The target is a bacterial Smr/MutS family protein.

Target sequence: MSKGHLQIDARIDLHGRRVADAHQAVHDFLKRAHGEGACVVLIVTGKGGARPGTGSAFSDGEIGILRRQAPLWLADPRLRHVVAAFGEASPTHGGAGALYVRLRRR

Starting minibinder: MNERWISPDGLIEVMRYLIKNSDLSEETKRLLRELIRVFENGEPYEVVQRLSRKIRRELEKSGISEEEFYRRYYGSPSRANFLLLHDLIYFN

Predicted structure:
Amino acid sequence: MSKGHLQIDARIDLHGRRVADAHQAVHDFLKRAHGEGACVVLIVTGKGGARPGTGSAFSDGEIGILRRQAPLWLADPRLRHVVAAFGEASPTHGGAGALYVRLRRR
Amino acid sequence: MNERWISPDGLIEVMRYLIKNSDLSEETKRLLRELIRVFENGEPYEVVQRLSRKIRRELEKSGISEEEFYRRYYGSPSRANFLLLHDLIYFN
């Protein structure tokens, strides 16, 4: 039942956000989820595929930046009492375009 | 799953491992000790960015390129936490 399966208590989707806005949004989301007692949350960044409306096979700009930067934001020392661990999500939950975050107990 | 999990404590363990076990310069090791204290004290992220840039500069002064840093130090004690440290140094 619980082996290898994570139940997601909350999620935030960062796609389409400017990088600076996404950093603040992640910070606020994690503090709120932690205060509400969430155990595992999902942060969706996107895989760096084609942007909506471009018509091209790919634009790596902002989506690639979010994917690289989100792990760094999770290491923020001010979140050390909130974030216990994080890692790439399973393919069902977005794979390389998303992160599972295990939160510390309140 | 194990090699993909990153944690703040695991990041500190990688830094402690490098301080104890690597051939990094004494100044690089001093800066890593400072960064550990930043994490332990819960200091603002901007302090992490500043120290990370100093570490990058010190590695360059020591003749250690980004590729060489990866090649020499990747994998111990944790691949995933090492990669986070690498990205803190080179992408801040």
């Amino acid at each position: 039942m619980s082996k290898g399966h994570l139940q997601i208590d909350a999620r935030i989707d960062l796609h389409g956000r400017r990088v600076a806005d996404a950093h603040q949004a992640v910070h606020d989301f994690l503090k709120r989820a932690h205060g509400e007692g969430a155990c595992v949350v999902l942060i969706v960044t996107g895989k760096g595929g084609a942007r909506p409306g471009t018509g091209s096979a790919f634009s790596d700009g902002e989506i690639g930046i979010l994917r690289r930067q989100a792990p760094l934001w999770l290491a923020d020392p001010r979140l050390r009492h909130v974030v216990a661990a994080f890692g790439e999500a399973s393919p069902t939950h977005g794979g390389a375009g998303a992160l599972y975050v295990r939160l510390r107990r309140r | 799953m194990n090699e993909r999990w990153i944690s703040p404590d695991g990041l500190i363990e990688v830094m402690r491992y490098l301080i104890k076990n690597s051939d990094l310069s004494e100044e690089t090791k001093r800066l890593l000790r400072e960064l550990i204290r930043v994490f332990e004290n819960g200091e603002p992220y901007e302090v992490v960015q500043r120290l990370s840039r100093k570490i990058r500069r010190e590695l360059e002064k020591s003749g250690i390129s980004e590729e060489e840093f990866y090649r020499r130090y990747y994998g111990s004690p944790s691949r995933a936490n090492f990669l986070l440290l690498h990205d803190l140094i080179y992408f801040n």

All structures and changes in binding described here came from computation, not from experiment.

## Variant 1: I12L/E43D

With I12L/E43D, the modelled interface improved. Binder residue 12, in helix 1, only grazed the target's Arg80 as either isoleucine or leucine. Loop residue 43 stayed at the fringe of the target's Asp76, Pro77 and Arg78, keeping its negative charge on a shorter side chain. These contacts did not explain the gain, and neither edit could be credited alone. Both were carried forward in the template, the best design so far.

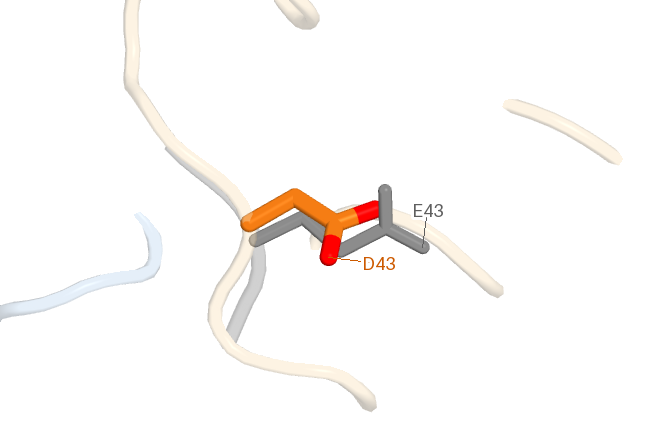
E43D, with no target residue near enough to draw; in the close-ups, old side chains are gray, new ones orange and target residues blue. Here and below, any dashes link polar atoms that lie close in one sampled model; the text follows the consensus of the predictions, so the two can differ.

## Variant 2: R4L/W5F

R4L/W5F made predicted binding much weaker. In the binder's opening loop, Trp5 had rested against Ala85, Phe86 and Tyr100 on the target's strands, whereas Phe5 reached only Phe86 and Gly87. Position 4 was peripheral before and after, though leucine gave up a faint contact with the target's Glu88. A smaller ring covering less of the strand surface was a plausible cause, but the two edits were not separated.

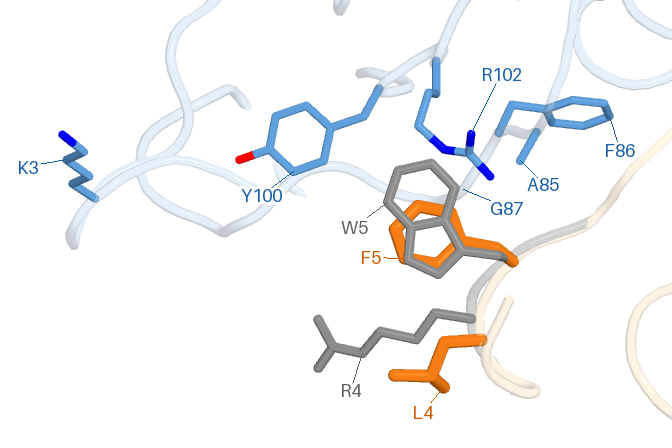
R4L/W5F, with target residues including Ala85, Phe86, Gly87, Tyr100 and Arg102.

## Variant 3: L88R

L88R scored far below the template. Leu88, in binder helix 5, had made a hydrophobic contact with Leu72 on a target helix. With arginine there, the complex could not be modelled reliably, so the new contacts were unknown. A charged group was probably a poor partner for that nonpolar side chain.

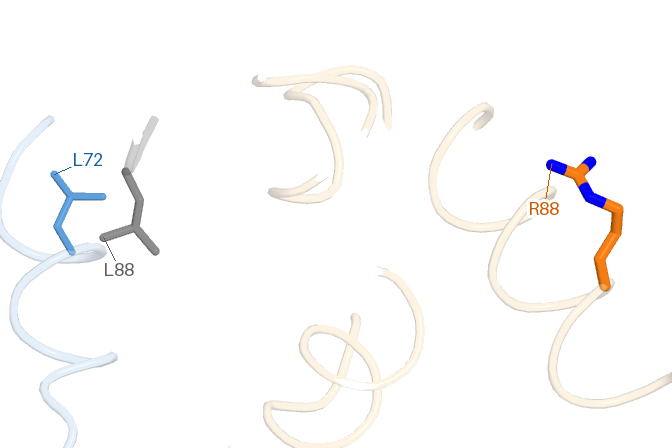
L88R laid onto the earlier design's pose, beside the target's Leu72.

## Variant 4: Y45Q

The modelled interface deteriorated sharply with Y45Q. Tyr45, in binder helix 3, had lain against the target's His23, Leu72, Trp73 and Asp76. Glutamine still touched Asp76 and formed hydrogen bonds to His23 and the backbone of Leu72, but it no longer reached Trp73. The new bonds apparently could not make up for the broad surface of the larger side chain.

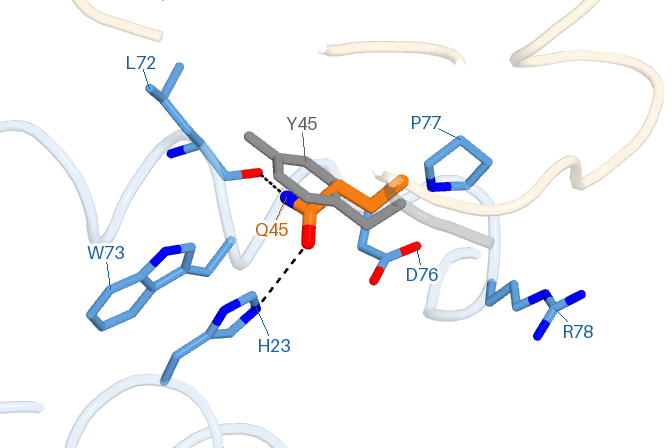
Y45Q among the target's His23, Leu72, Trp73 and Asp76.

## Variant 5: L88M

L88M left predicted binding about the same. Methionine sat against the target's Leu72 just as the binder's leucine had. Together with the arginine result, this suggested that nonpolar character mattered more here than exact shape. The template kept Leu88.

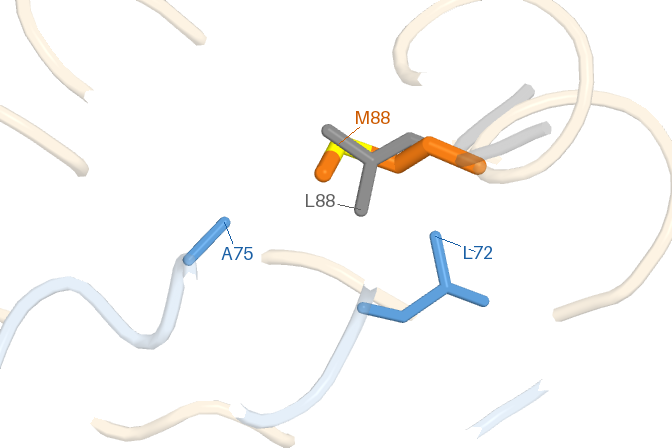
L88M near the target's Leu72 and Ala75.

## Variant 6: D43Y/Y45V

D43Y/Y45V was predicted to impair binding severely, and the variant gave no trustworthy binding pose. It replaced a peripheral loop aspartate with a bulky ring and cut the binder's Tyr45 down to a short, branched side chain. Valine seemed unlikely to span the target patch from His23 to Asp76, although the tyrosine at position 43 may also have contributed.

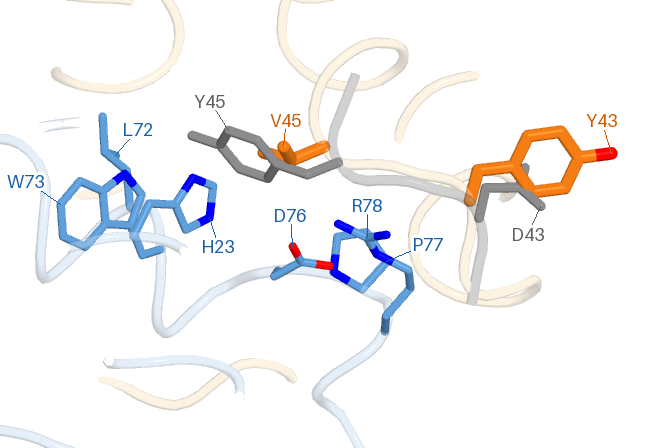
D43Y/Y45V, with target residues including His23, Leu72, Trp73, Asp76 and Arg78.

## Variant 7: I6V

I6V scored level with the template and was not kept. In the binder's opening loop, both isoleucine and valine leaned on the target's Phe86 and made a backbone-to-backbone hydrogen bond with it. Such a bond needs no side-chain atoms, which may be why losing a methyl group mattered so little.

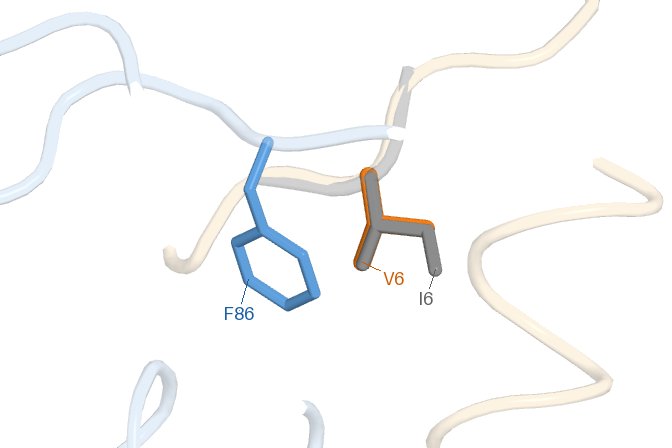
I6V beside the target's Phe86.

## Variant 8: P8I

The modelled interaction got stronger with P8I. In the template, Pro8 of binder helix 1 had contacted the target's Val83; isoleucine instead settled against Ala75 and Arg80. The binder's Tyr45, Leu84 and Leu88 also gained contact with Ala75, while Leu84 lost the target's Pro71. The larger nonpolar side chain seemed to help several parts of the binder close around that small loop alanine. This variant became the template.

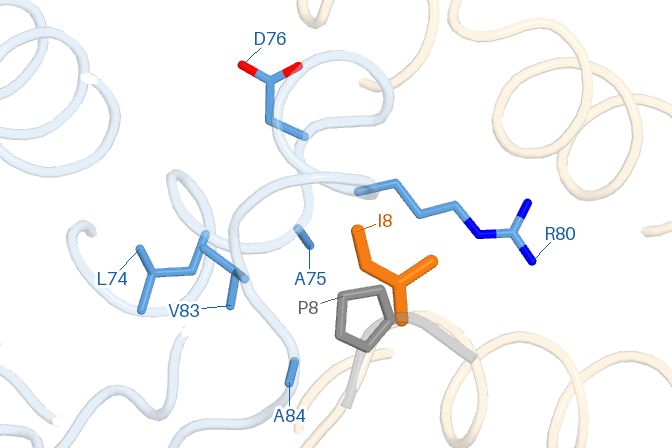
P8I, with target residues including Ala75, Arg80 and Val83.

## Variant 9: F39L

Predicted binding was weaker with F39L. Phe39, in binder helix 2, had covered both Ala75 and Pro77 in a target loop, but leucine reached only Pro77. The binder's Tyr45, Leu84 and Leu88 drew away from Ala75 as well. The aromatic ring probably filled this space more completely and supported the packing around it.

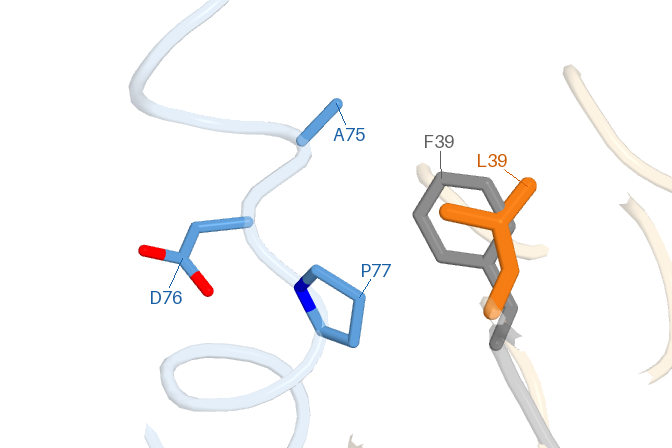
F39L by the target's Ala75, Asp76 and Pro77.

## Variant 10: R4K

R4K made no appreciable difference to the modelled interface. Lysine retained the positive charge in the binder's opening loop and, like arginine, only skimmed the target's Phe86 and Gly87. With so little contact, arginine's particular shape seemed unimportant. The template was unchanged.

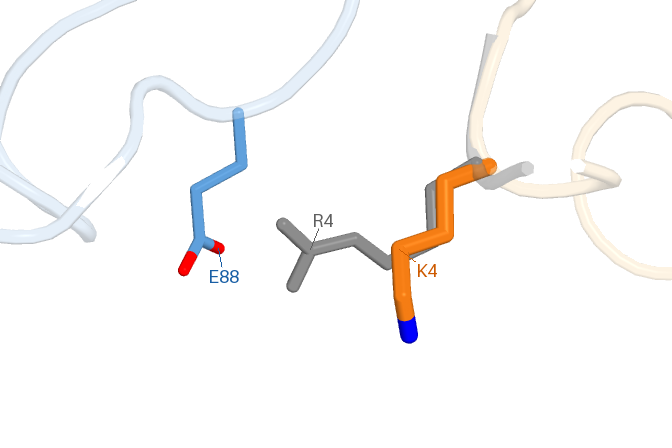
R4K near the target's Glu88.

## Variant 11: D9Y

D9Y was predicted to impair binding. Asp9, in binder helix 1, had formed salt bridges with the target's Arg80 and Arg104, and tyrosine found no lasting partner. The binder's Trp5 gained contact with Gly87, but its Tyr45 lost Trp73 and Ala75, and its Leu84 also lost Ala75. The likeliest reading was that the two positive arginines favored a negative charge, which a neutral ring could not supply.

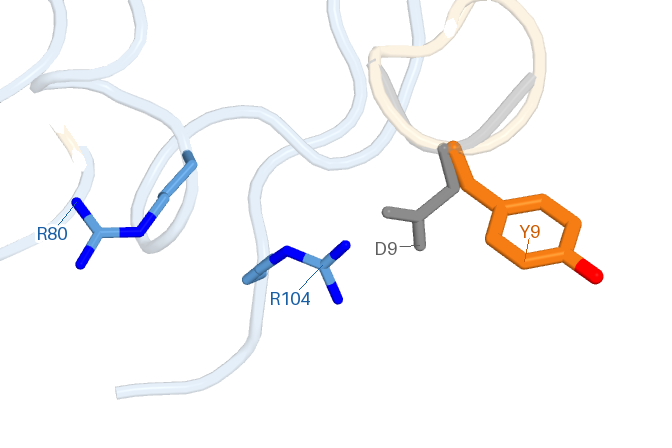
D9Y with the target's Arg80 and Arg104.

## Variant 12: W5F/L84M

W5F/L84M scored below the template. This time the binder's Phe5 touched the target's Phe86, Gly87 and Tyr100, but it again lacked tryptophan's contact with Ala85. In binder helix 5, Met84 kept the target's Leu72 and Phe86 while trading Ala75 for Pro71. Both variants containing W5F had now fared worse, which pointed to a preference for the larger ring, though each carried a second edit that could share the blame.

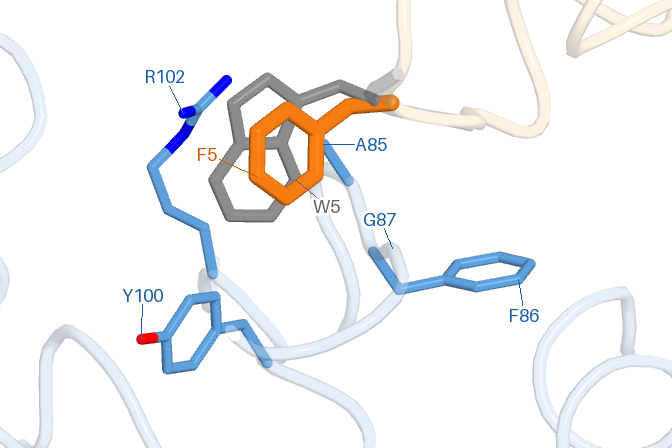
W5F by the target's Ala85, Phe86, Gly87, Tyr100 and Arg102.

## Variant 13: I6W

With I6W, predicted binding held roughly steady. Tryptophan preserved the backbone hydrogen bond and packing with the target's Phe86 and extended to Pro71 and Gly87. The binder's Phe39 also picked up the target's Asp76. Position 6 evidently had room for a large ring, but the added contact brought no clear benefit, and the edit was dropped.

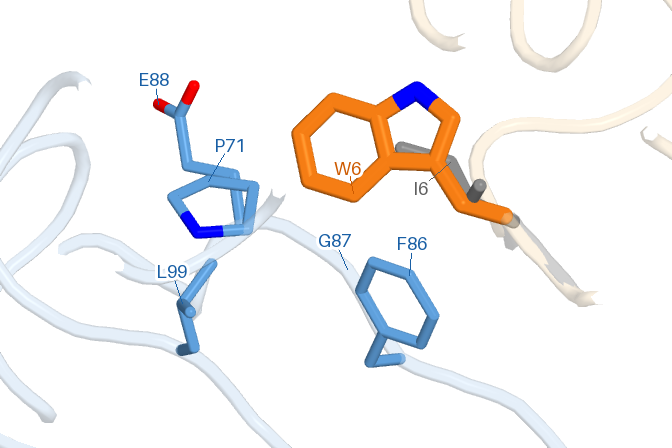
I6W, with target residues including Pro71, Phe86 and Gly87.

## Variant 14: P44S

The modelled interaction was essentially unchanged by P44S. Pro44, in the loop before binder helix 3, had brushed the target's Arg78, and serine brushed both Pro77 and Arg78. The neighboring Tyr45 lost contact with the target's Ala75 at no evident cost. Proline's rigidity seemed dispensable at this edge, but the template retained it.

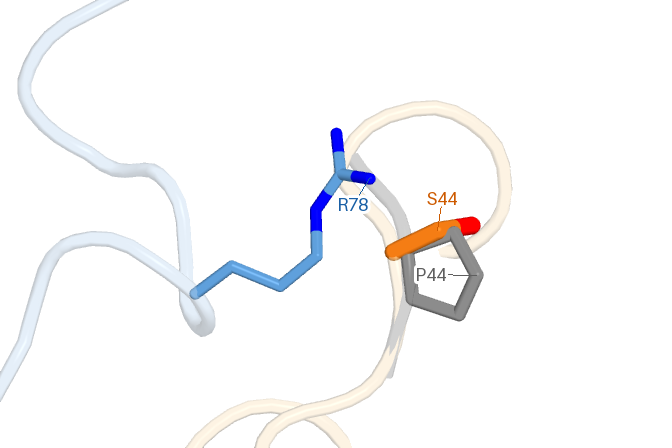
P44S near the target's Arg78.

## Variant 15: M1Y/Y45R

M1Y/Y45R scored about the same as the template. The binder's first residue had no persistent target contact in either form. Arg45 kept the target's His23 and Asp76 but gave up Leu72, Trp73 and Ala75, and the binder's Leu88 also lost Ala75.

The contacts did not explain why this was tolerated when Y45Q had fared so poorly. Arginine's length, or its positive charge near Asp76, may have compensated, but no salt bridge was seen. The template had also changed since Y45Q, and an effect of M1Y could not be excluded. Neither edit was kept.

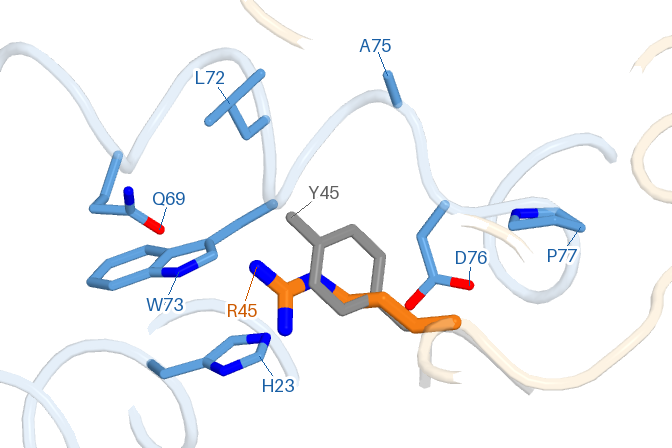
Y45R, with target residues including His23, Leu72, Trp73, Ala75 and Asp76.

## Variant 16: L11M

L11M neither improved nor impaired predicted binding, and it was not adopted. Residue 11, in binder helix 1, lay just within reach of the target's Ala75 as either nonpolar side chain. Elsewhere, the binder's Phe39 gained Asp76 and its Tyr45 made a hydrogen bond to the backbone of Leu72, while Tyr45 and Leu88 lost Ala75. These shifts may have offset one another, or may simply have been too small to matter.

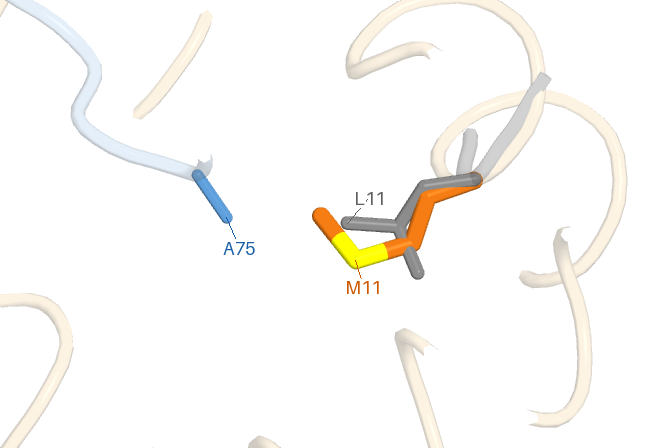
L11M near the target's Ala75.

## Variant 17: I6R

The modelled interface improved with I6R. The binder's Arg6 made the same backbone hydrogen bond and packing contact with the target's Phe86 that isoleucine, valine and tryptophan had made, so the contacts did not account for the gain. Arginine may suit this spot because its hydrocarbon stem can lie against a ring while its charged tip stays in water. The edit joined the template.

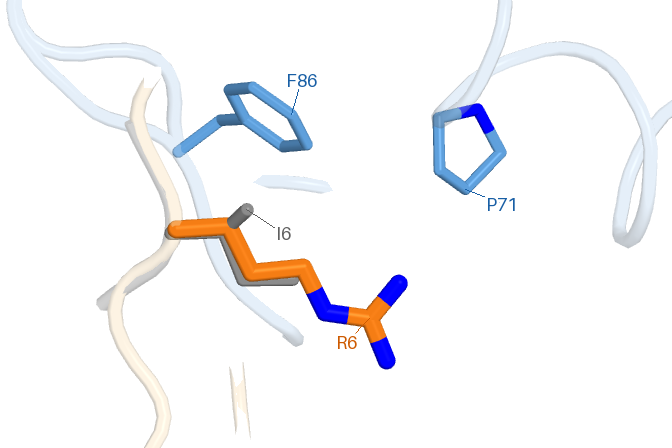
I6R with the target's Pro71 and Phe86.

## Variant 18: I8L/D87N

I8L/D87N made the modelled interaction weaker. The binder's Leu8 held on to the target's Arg80 but lost Ala75, as did its Phe39, Tyr45 and Leu88. In binder helix 5, residue 87 lost its charge while remaining only marginally in touch with the target's Leu72. Isoleucine's branching close to the backbone may have fitted better beside Ala75, though the effect of D87N could not be separated from that of I8L.

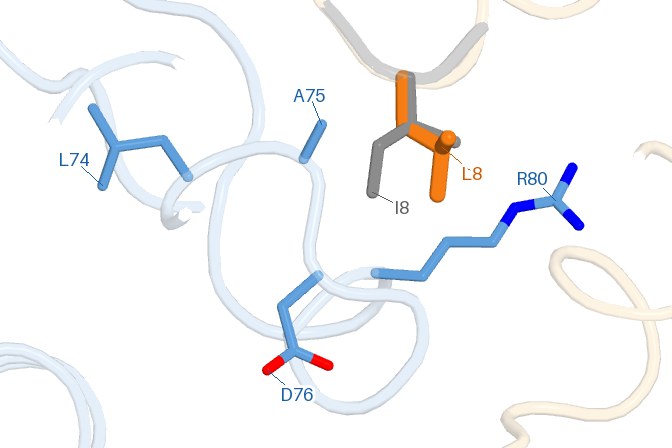
I8L by the target's Leu74, Ala75, Asp76 and Arg80.

## Variant 19: R4H

Predicted binding stayed much the same with R4H, and the template kept Arg4. Histidine made the same glancing contacts with the target's Phe86 and Gly87. Since histidine is mostly uncharged at neutral pH, this binder position seemed to need neither a long side chain nor a full positive charge.

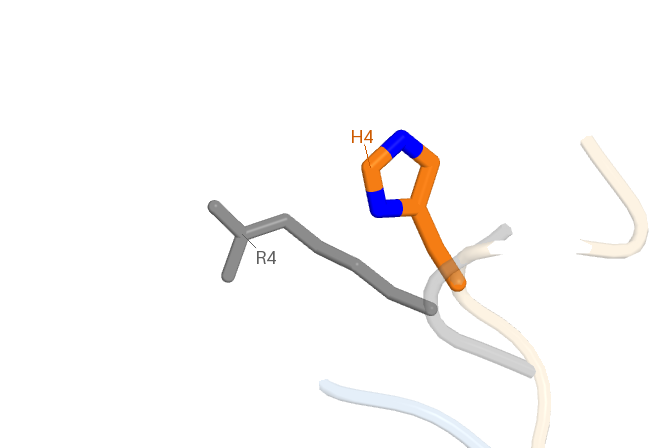
R4H, with no target residue close enough to be drawn.

## The final design

The best design was variant 17, which carried I6R, P8I, I12L and E43D. Its predicted binding was much stronger than that of the starting design, and its interface was modelled with confidence.

Final sequence: MNERWRSIDGLLEVMRYLIKNSDLSEETKRLLRELIRVFENGDPYEVVQRLSRKIRRELEKSGISEEEFYRRYYGSPSRANFLLLHDLIYFN

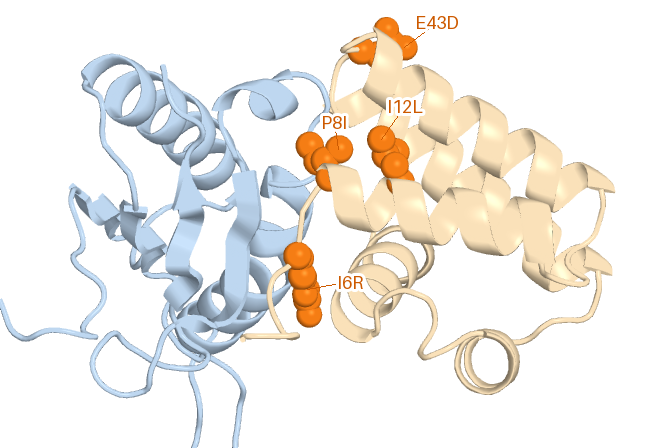
The whole final complex, with the target in pale blue, the binder in pale orange and side chains that differ from the start as orange spheres.

## What the predictions favor

Along the target's strands, the predictions favor a large aromatic residue at binder position 5, where tryptophan covered Ala85, Phe86, Gly87, Tyr100 and Arg102. Next to it, position 6 supplied a backbone hydrogen bond to Phe86 and accepted very different side chains, with arginine the best of those tried. The target's Arg80 and Arg104 call for a negative charge at binder position 9.

Around the target's Leu72, Ala75 and Pro77, the predictions favor close nonpolar packing: isoleucine at binder position 8, phenylalanine at 39, leucine at 84, and leucine or methionine at 88. Position 45 appears to need a large side chain reaching His23 and Asp76, with tyrosine making the broadest contact and arginine tolerated in one paired edit. The binder's Ser7, Val48 and Phe91 also contacted the target, at Ala85, Pro77 and Arg68/Gln69 respectively, but were never varied.

The edits to avoid are arginine at binder position 88, loss of the acid at 9, and smaller side chains at 39, 45 and probably 5. Peripheral positions 4, 11 and 44 accepted single edits with little predicted effect.